Fitting a helical minibinder to an IDEAL domain-containing protein

The chemical problem at this site was to cover exposed hydrophobic side chains while accommodating the charged groups scattered among them. The target, an IDEAL domain-containing protein from Evansella, offered a surface of helices and strands, and the binder was an 81-residue miniprotein. All structures and binding effects here came from computation, and none was measured.

Target sequence: MSTFFMVSVPERFLLECLYYGNSKENAVRSFQEMRQGDLLEVMDQGKYIIGIGWYVMITINSKETVYISIQQLEKAIQEKKIYTLIELELEYCCLKYQIDQALDCKNKELFMKAAKEYKKFLSLKEKSSRAFSVT

Starting binder: MPFKSLKKELRQLIKSLRNATPEDWEDIKKEITRVIQLFTKALPRDRPTNKDGSPVRELARLFRELLIEFLIFAISKKEER

Predicted starting complex, target first:
């Protein structure tokens, strides 16, 4: 069972990826730069690295399979840097409603703020639909 | 299926995950799959009807909490140390 995420933030960020090794002494790690629209497939397979902790297997953009720490994955989810398809749909629905509310109340500030976020999540939703339909 | 039922399902599953043991893994996978299927069926048909979108915002919050709890369990807790 695997879980698909899409990178949602416009800022690029680094993931420290484990490529090879099983201990602190022999682990081969390097940074990968994540960009908005990148696809992460998170597997239900883990690897314990002695002296460090749990890592999870991921596939980036259907090409490279690596490991990242559970802490990095949890942080990315908590900071809303990555979204599942369901979460993109939920955000899209919330923003549609906020735009309608702002129009009803004639609140220009709320409308402009909500419209900006709406355009971002609509773009991501379209990218995610294409990405998940390939799989 | 209405959003009220989905919220109840999410809260129940989050509680189950927090108390789960490795023996529960196969049942938890089935429950997660079922809840995801309920979301997939509900989202195209339901729209928020209240002014602030409160039911949808709460669903989004609960689903994100569920994802975190599920991933922690799937990766560390189901694997006996």
């Amino acid at each position: 069972m695997s879980t698909f995420f899409m990178v949602s933030v416009p800022e690029r960020f680094l993931l420290e990826c484990l490529y090879y090794g099983n201990s602190k002494e022999n682990a081969v790690r390097s940074f990968q730069e994540m960009r908005q629209g990148d696809l992460l497939e998170v597997m239900d397979q883990g690897k314990y690295i002695i002296g460090i902790g749990w890592y999870v297997m991921i596939t980036i953009n259907s090409k490279e399979t690596v490991y990242i720490s559970i802490q990095q994955l949890e942080k990315a989810i908590q900071e809303k840097k990555i979204y599942t398809l369901i979460e993109l749909e939920l955000e899209y629905c919330c923003l549609k409603y906020q735009i309608d509310q702002a129009l009803d109340c004639k609140n220009k500030e709320l409308f402009m703020k909500a419209a900006k976020e709406y355009k971002k999540f609509l773009s991501l939703k379209e990218k995610s639909s294409r990405a998940f339909s390939v799989t | 299926m209405p959003f009220k039922s989905l919220k109840k399902e999410l809260r129940q599953l989050i509680k189950s995950l927090r108390n789960a043991t490795p023996e529960d893994w196969e049942d938890i996978k089935k429950e997660i799959t079922r809840v995801i299927q309920l979301f997939t069926k509900a989202l195209p048909r339901d729209r928020p009807t209240n002014k602030d979108g409160s039911p949808v915002r709460e669903l989004a919050r609960l689903f994100r909490e569920l994802l975190i709890e599920f991933l922690i369990f799937a990766i560390s807790k189901k694997e006996e140390r």

The binder's second and third helices supplied most of the contacts, reaching from the target's Met1 and Trp54 across Ile86 and Leu90 to Tyr97. Each trial mutated the parent, meaning the best design so far.

In trial 1, with the parent as the baseline, isoleucine 72 to leucine lowered predicted affinity. The binder's Ile72, in the third helix, had only grazed the target's Glu74. The mutant could not be placed reliably on the target, and so faint a contact did not explain the loss.

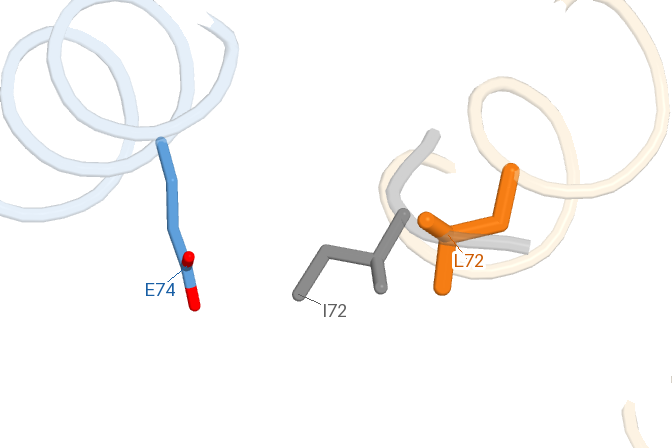
Isoleucine 72 to leucine beside the target's Glu74, with the old side chain gray, the new one orange and target residues blue. These views use one predicted model apiece and draw its polar contacts as dashes; only those that persist from model to model count as bonds in the text.

Trial 2 combined arginine 64 to glutamine, phenylalanine 70 to isoleucine and leucine 71 to asparagine, and honestly, the prediction looked like a step backward. In the third helix, Arg64 had formed a salt bridge with the target's Glu87 and a hydrogen bond to the backbone of Ile77. Phe70 had rested against the target's Met1, and Leu71 against Phe5 and Leu73. No dependable pose emerged, and the lost charge, lost ring and new polar group were all plausible culprits.

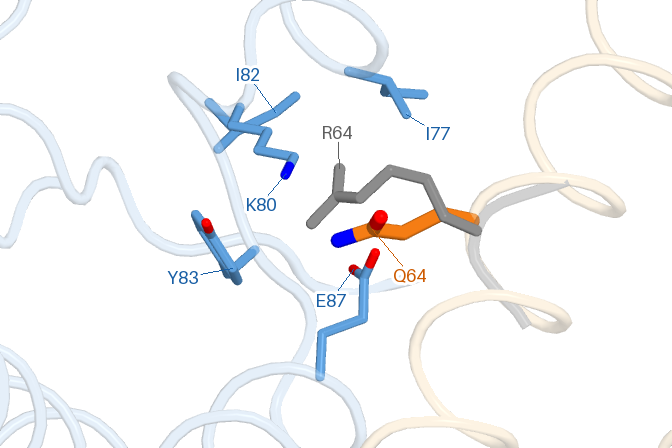
Arginine 64 to glutamine, laid onto the parent's pose, with the target's Ile77, Lys80, Ile82, Tyr83 and Glu87.

In trial 3, lysine 29 to glutamate, lysine 51 to glutamate and phenylalanine 63 to isoleucine were together predicted to be detrimental to binding. The binder's Lys29 had touched the target's Met1, Lys51 had made a backbone hydrogen bond to Tyr97, and Phe63 had covered Ile86 and Glu87. The mutant's placement was uncertain, and the effects of reversing charges and removing a ring could not be separated.

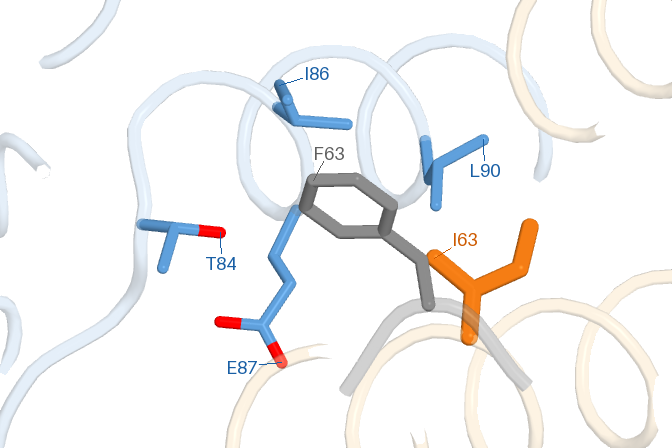
Phenylalanine 63 to isoleucine near the target's Thr84, Ile86, Glu87 and Leu90.

Following arginine 64 to lysine, leucine 67 to isoleucine and isoleucine 72 to phenylalanine in trial 4, modelled binding was reduced. Lysine kept the charge that had paired with the target's Glu87, but lacked arginine's broad hydrogen-bonding head. Isoleucine moved the branch point where Leu67 had met the target's Thr84 and Glu87, and phenylalanine added bulk near Glu74. Without a trustworthy pose, none could be singled out.

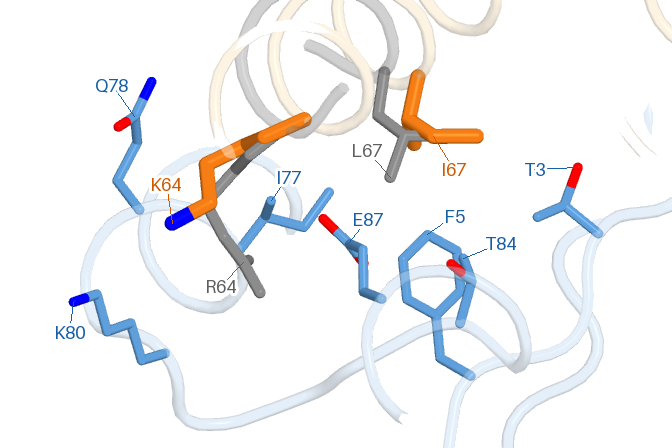
Arginine 64 to lysine and leucine 67 to isoleucine, with target residues including Phe5, Ile77, Thr84 and Glu87.

For trial 5, tryptophan 25 to asparagine, the predicted outcome was a loss of affinity. Trp25, in the binder's second helix, had lain against the target's Asp44. The new arrangement was unresolved, but a small amide probably could not replace the indole's broad surface.

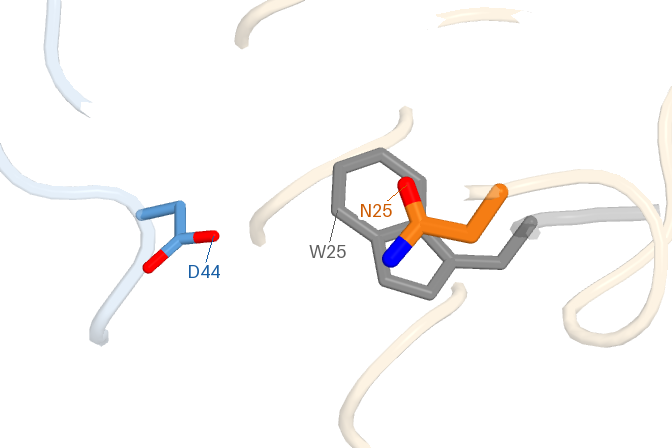
Tryptophan 25 to asparagine beside the target's Asp44.

For threonine 33 to methionine in trial 6, computed binding was lower. Thr33, also in the second helix, had just brushed the target's Met1. A longer nonpolar chain could in principle have extended that contact, but no convincing complex formed, and the cause stayed unclear.

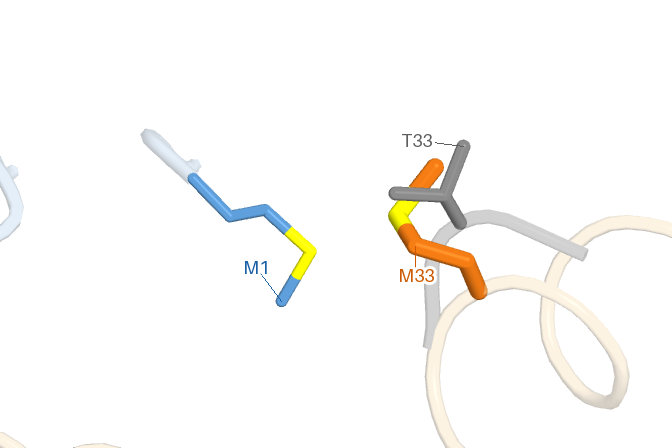
Threonine 33 to methionine near the target's Met1.

In trial 7, arginine 64 to alanine lowered predicted affinity relative to the parent and left the pose undefined. A methyl group could neither pair with the target's Glu87 nor reach Ile77. This mutation stood alone, so it gave direct evidence that the arginine mattered.

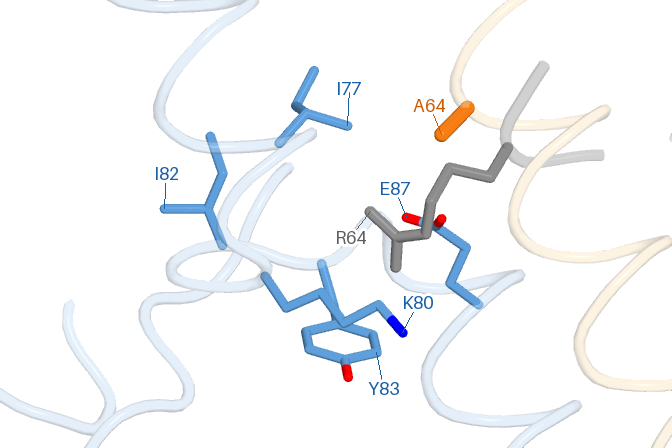
Arginine 64 to alanine facing the target's Ile77, Lys80, Ile82, Tyr83 and Glu87.

Trial 8's mutant, glutamate 79 to arginine, looked like a step backward in the model. Near the end of the third helix, Glu79 had leaned on the target's Trp54. Arginine can stack on an indole, but no reliable pose supported that here, and the old contact did not explain the result.

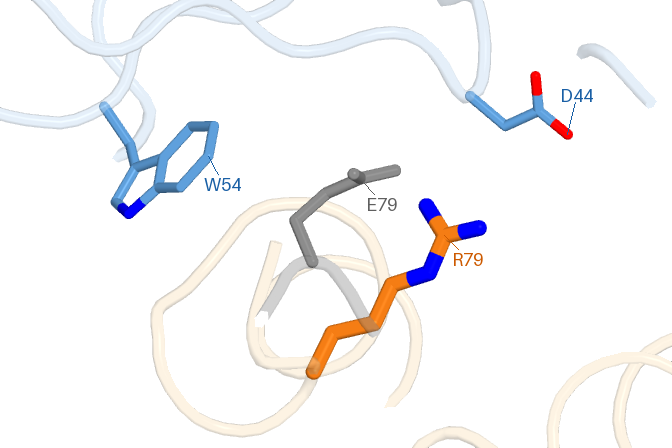
Glutamate 79 to arginine, laid onto the parent's pose, near the target's Asp44 and Trp54.

Applied to this binder in trial 9, proline 44 to glutamine was predicted to be beneficial. Neither side chain at this second-helix position touched the target consistently. Elsewhere, the binder's Arg64 gained contact with the target's Lys80, while Ile32 left Met1 and Ile75 left Trp54. The benefit was presumably indirect, perhaps because glutamine restored the backbone NH that proline lacks. This mutant became the parent.

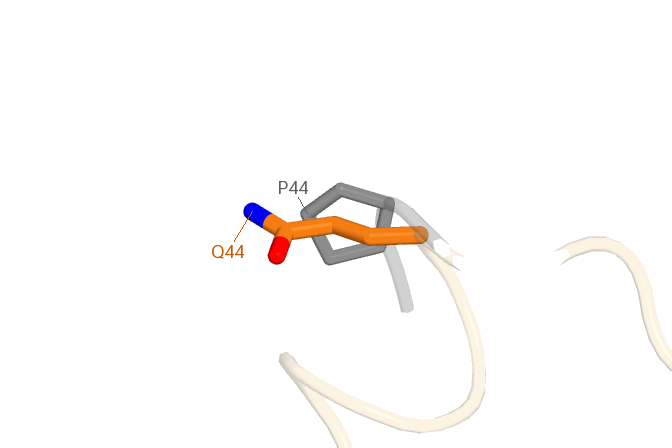
Proline 44 to glutamine in the binder, with no target residue close enough to be drawn.

Following arginine 64 to valine in trial 10, predicted binding was sharply reduced, with no credible placement. In this parent, the arginine had also lain against the target's Lys80 and Tyr83, besides engaging Ile77 and Glu87. Like alanine, valine lacked both the reach and the charge, which probably accounted for the loss.

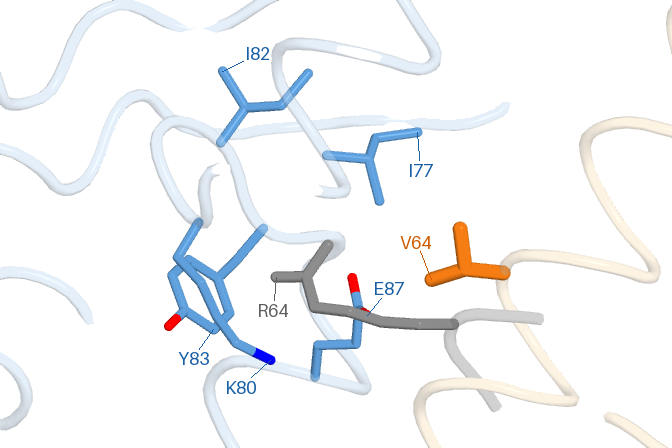
Arginine 64 to valine with the target's Ile77, Lys80, Ile82, Tyr83 and Glu87.

For trial 11, arginine 57 to asparagine, the prediction was a large loss of affinity. The binder's Arg57 had rested on the target's Cys94, and the mutant found no dependable pose. Asparagine is shorter and less comfortable in a helix, but that contact alone hardly explained the size of the drop.

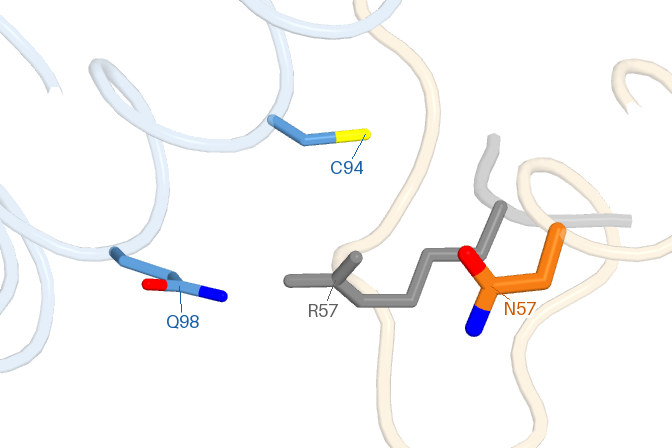
Arginine 57 to asparagine near the target's Cys94 and Gln98.

For alanine 60 to proline in trial 12, computed binding was much higher. Ala60, in the third helix, had touched only the target's Leu90, whereas the proline ring also met Glu91 and Cys94. The binder's Leu59 and Phe63 closed onto Leu90 and Ile32 returned to Met1, although Arg64 lost its hydrogen bond to Ile77. Proline usually disrupts helices, but here its compact nonpolar ring apparently filled a space and may have reseated its neighbours. It was carried forward with Gln44.

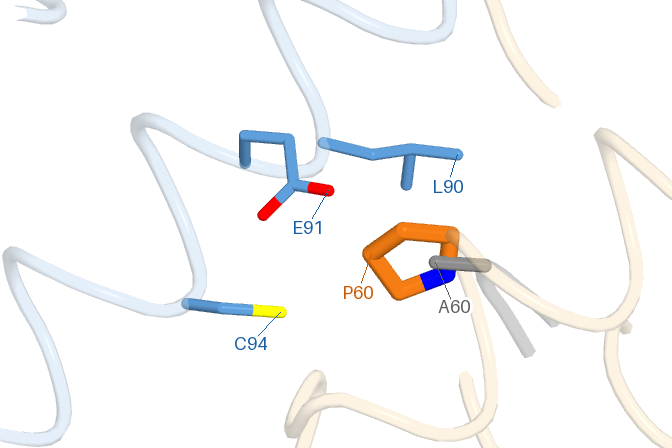
Alanine 60 to proline against the target's Leu90, Glu91 and Cys94.

In trial 13, with that parent as the baseline, lysine 29 to glutamate greatly lowered predicted affinity. This second-helix position still touched the target's Met1, but now put a negative charge near Asp44. The binder's Trp25 lost Asp44 and Phe63 lost Leu90, and hydrogen bonds gained from Arg64 to the backbones of Ile77 and Ile82 did not compensate. Repulsion was the likely cause, and it may have contributed in trial 3 too.

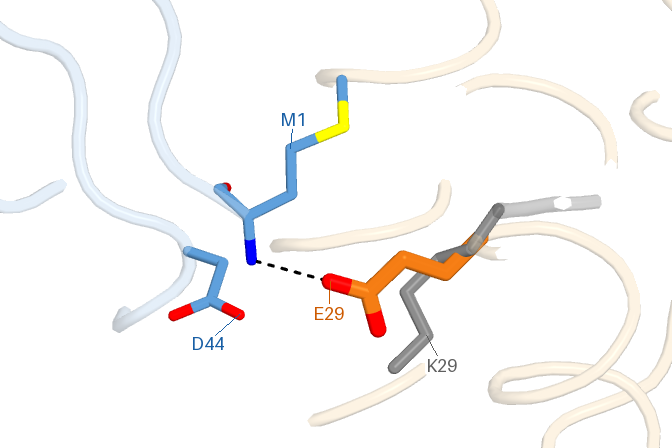
Lysine 29 to glutamate near the target's Met1 and Asp44.

Honestly, trial 14's mutant, proline 60 to serine, looked like a big step backward in the prediction. Its position on the target was uncertain, but a small polar side chain seemed a poor substitute for the ring that had covered the target's Leu90, Glu91 and Cys94.

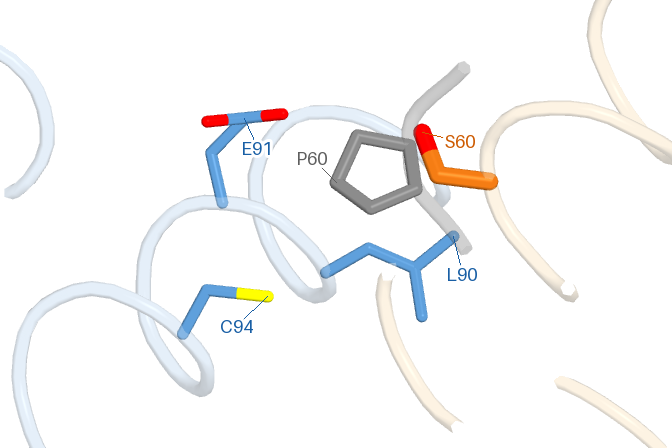
Proline 60 to serine beside the target's Leu90, Glu91 and Cys94.

In trial 15, isoleucine 36 to glutamate was predicted to be strongly detrimental. Ile36, in the second helix, had sat against the target's Ile86. No firm pose remained to inspect, but pressing a carboxylate against hydrocarbon would mean stripping away its water with no compensating partner.

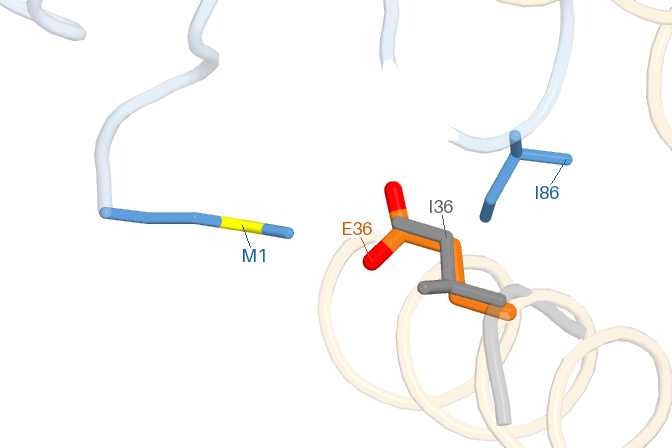
Isoleucine 36 to glutamate near the target's Met1 and Ile86.

Following isoleucine 36 to glutamine, asparagine 50 to lysine and isoleucine 75 to valine in trial 16, modelled binding was enhanced. Gln36 kept the contact with the target's Ile86, suggesting that glutamate's problem had been charge more than polarity. Asn50, at the start of the third helix, had by now only skimmed the target's Tyr97, whereas Lys50 formed a salt bridge with Asp104. Val75 retained the target's Val56 and Ile70 and added Trp54, while the binder's Leu71 picked up Val42. No mutation could be credited individually, and all three entered the parent.

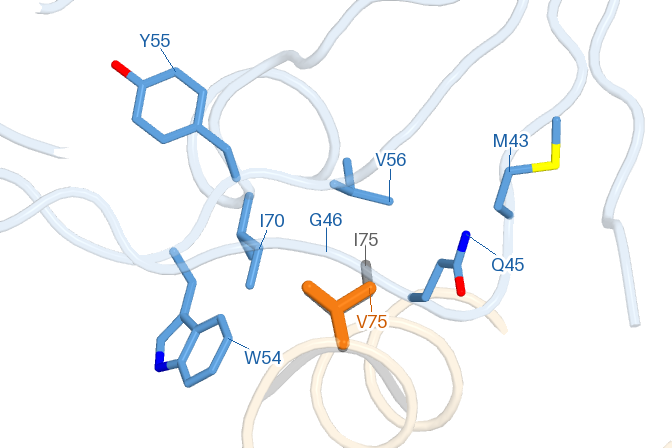
Isoleucine 75 to valine among target residues including Trp54, Val56 and Ile70.

For trial 17, proline 60 to serine in this updated parent, the predicted outcome was a large loss of affinity. Serine kept the target's Leu90 but lost Glu91 and Cys94. The binder's Leu59 and Phe63 also came away from Leu90, and Arg64 lost a salt bridge to Glu91. Together with the alanine comparison, this suggested that proline organised the surrounding contacts as well as making its own.

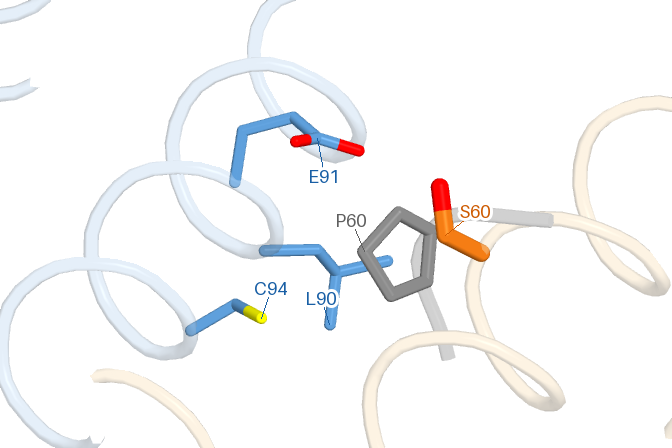
Proline 60 to serine in the updated parent, with the target's Leu90, Glu91 and Cys94.

The best design overall came from trial 16 and carried Gln36, Gln44, Lys50, Pro60 and Val75. It was predicted to bind far better than the start, with a confidently modelled interface.

Final binder: MPFKSLKKELRQLIKSLRNATPEDWEDIKKEITRVQQLFTKALQRDRPTKKDGSPVRELPRLFRELLIEFLIFAVSKKEER

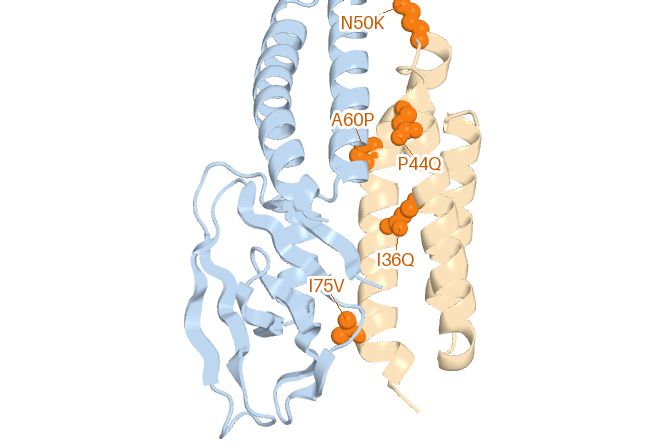
The whole final complex, with the target pale blue, the binder pale orange and side chains that differ from the start as orange spheres.

The predictions favored nonpolar cover for the target's Ile86 and Leu90, supplied by the binder's Phe39, Leu43, Leu59, Phe63 and especially the compact ring of Pro60. They favored a long, positive Arg64 facing the target's Glu87 and Glu91, Arg57 left intact, and Trp25 and Lys29 near the target's Asp44. The binder's Leu71 and Val75 covered the hydrophobic strand residues and Lys50 reached the target's Asp104, though these were never tested singly. Away from the interface, glutamine was preferred to proline at binder position 44. The things to avoid on the binder were negative charge at 29 or 36, serine at 60, short side chains at 25, 57 or 64, and the assumption that edge positions such as 33, 72 and 79 could be changed freely.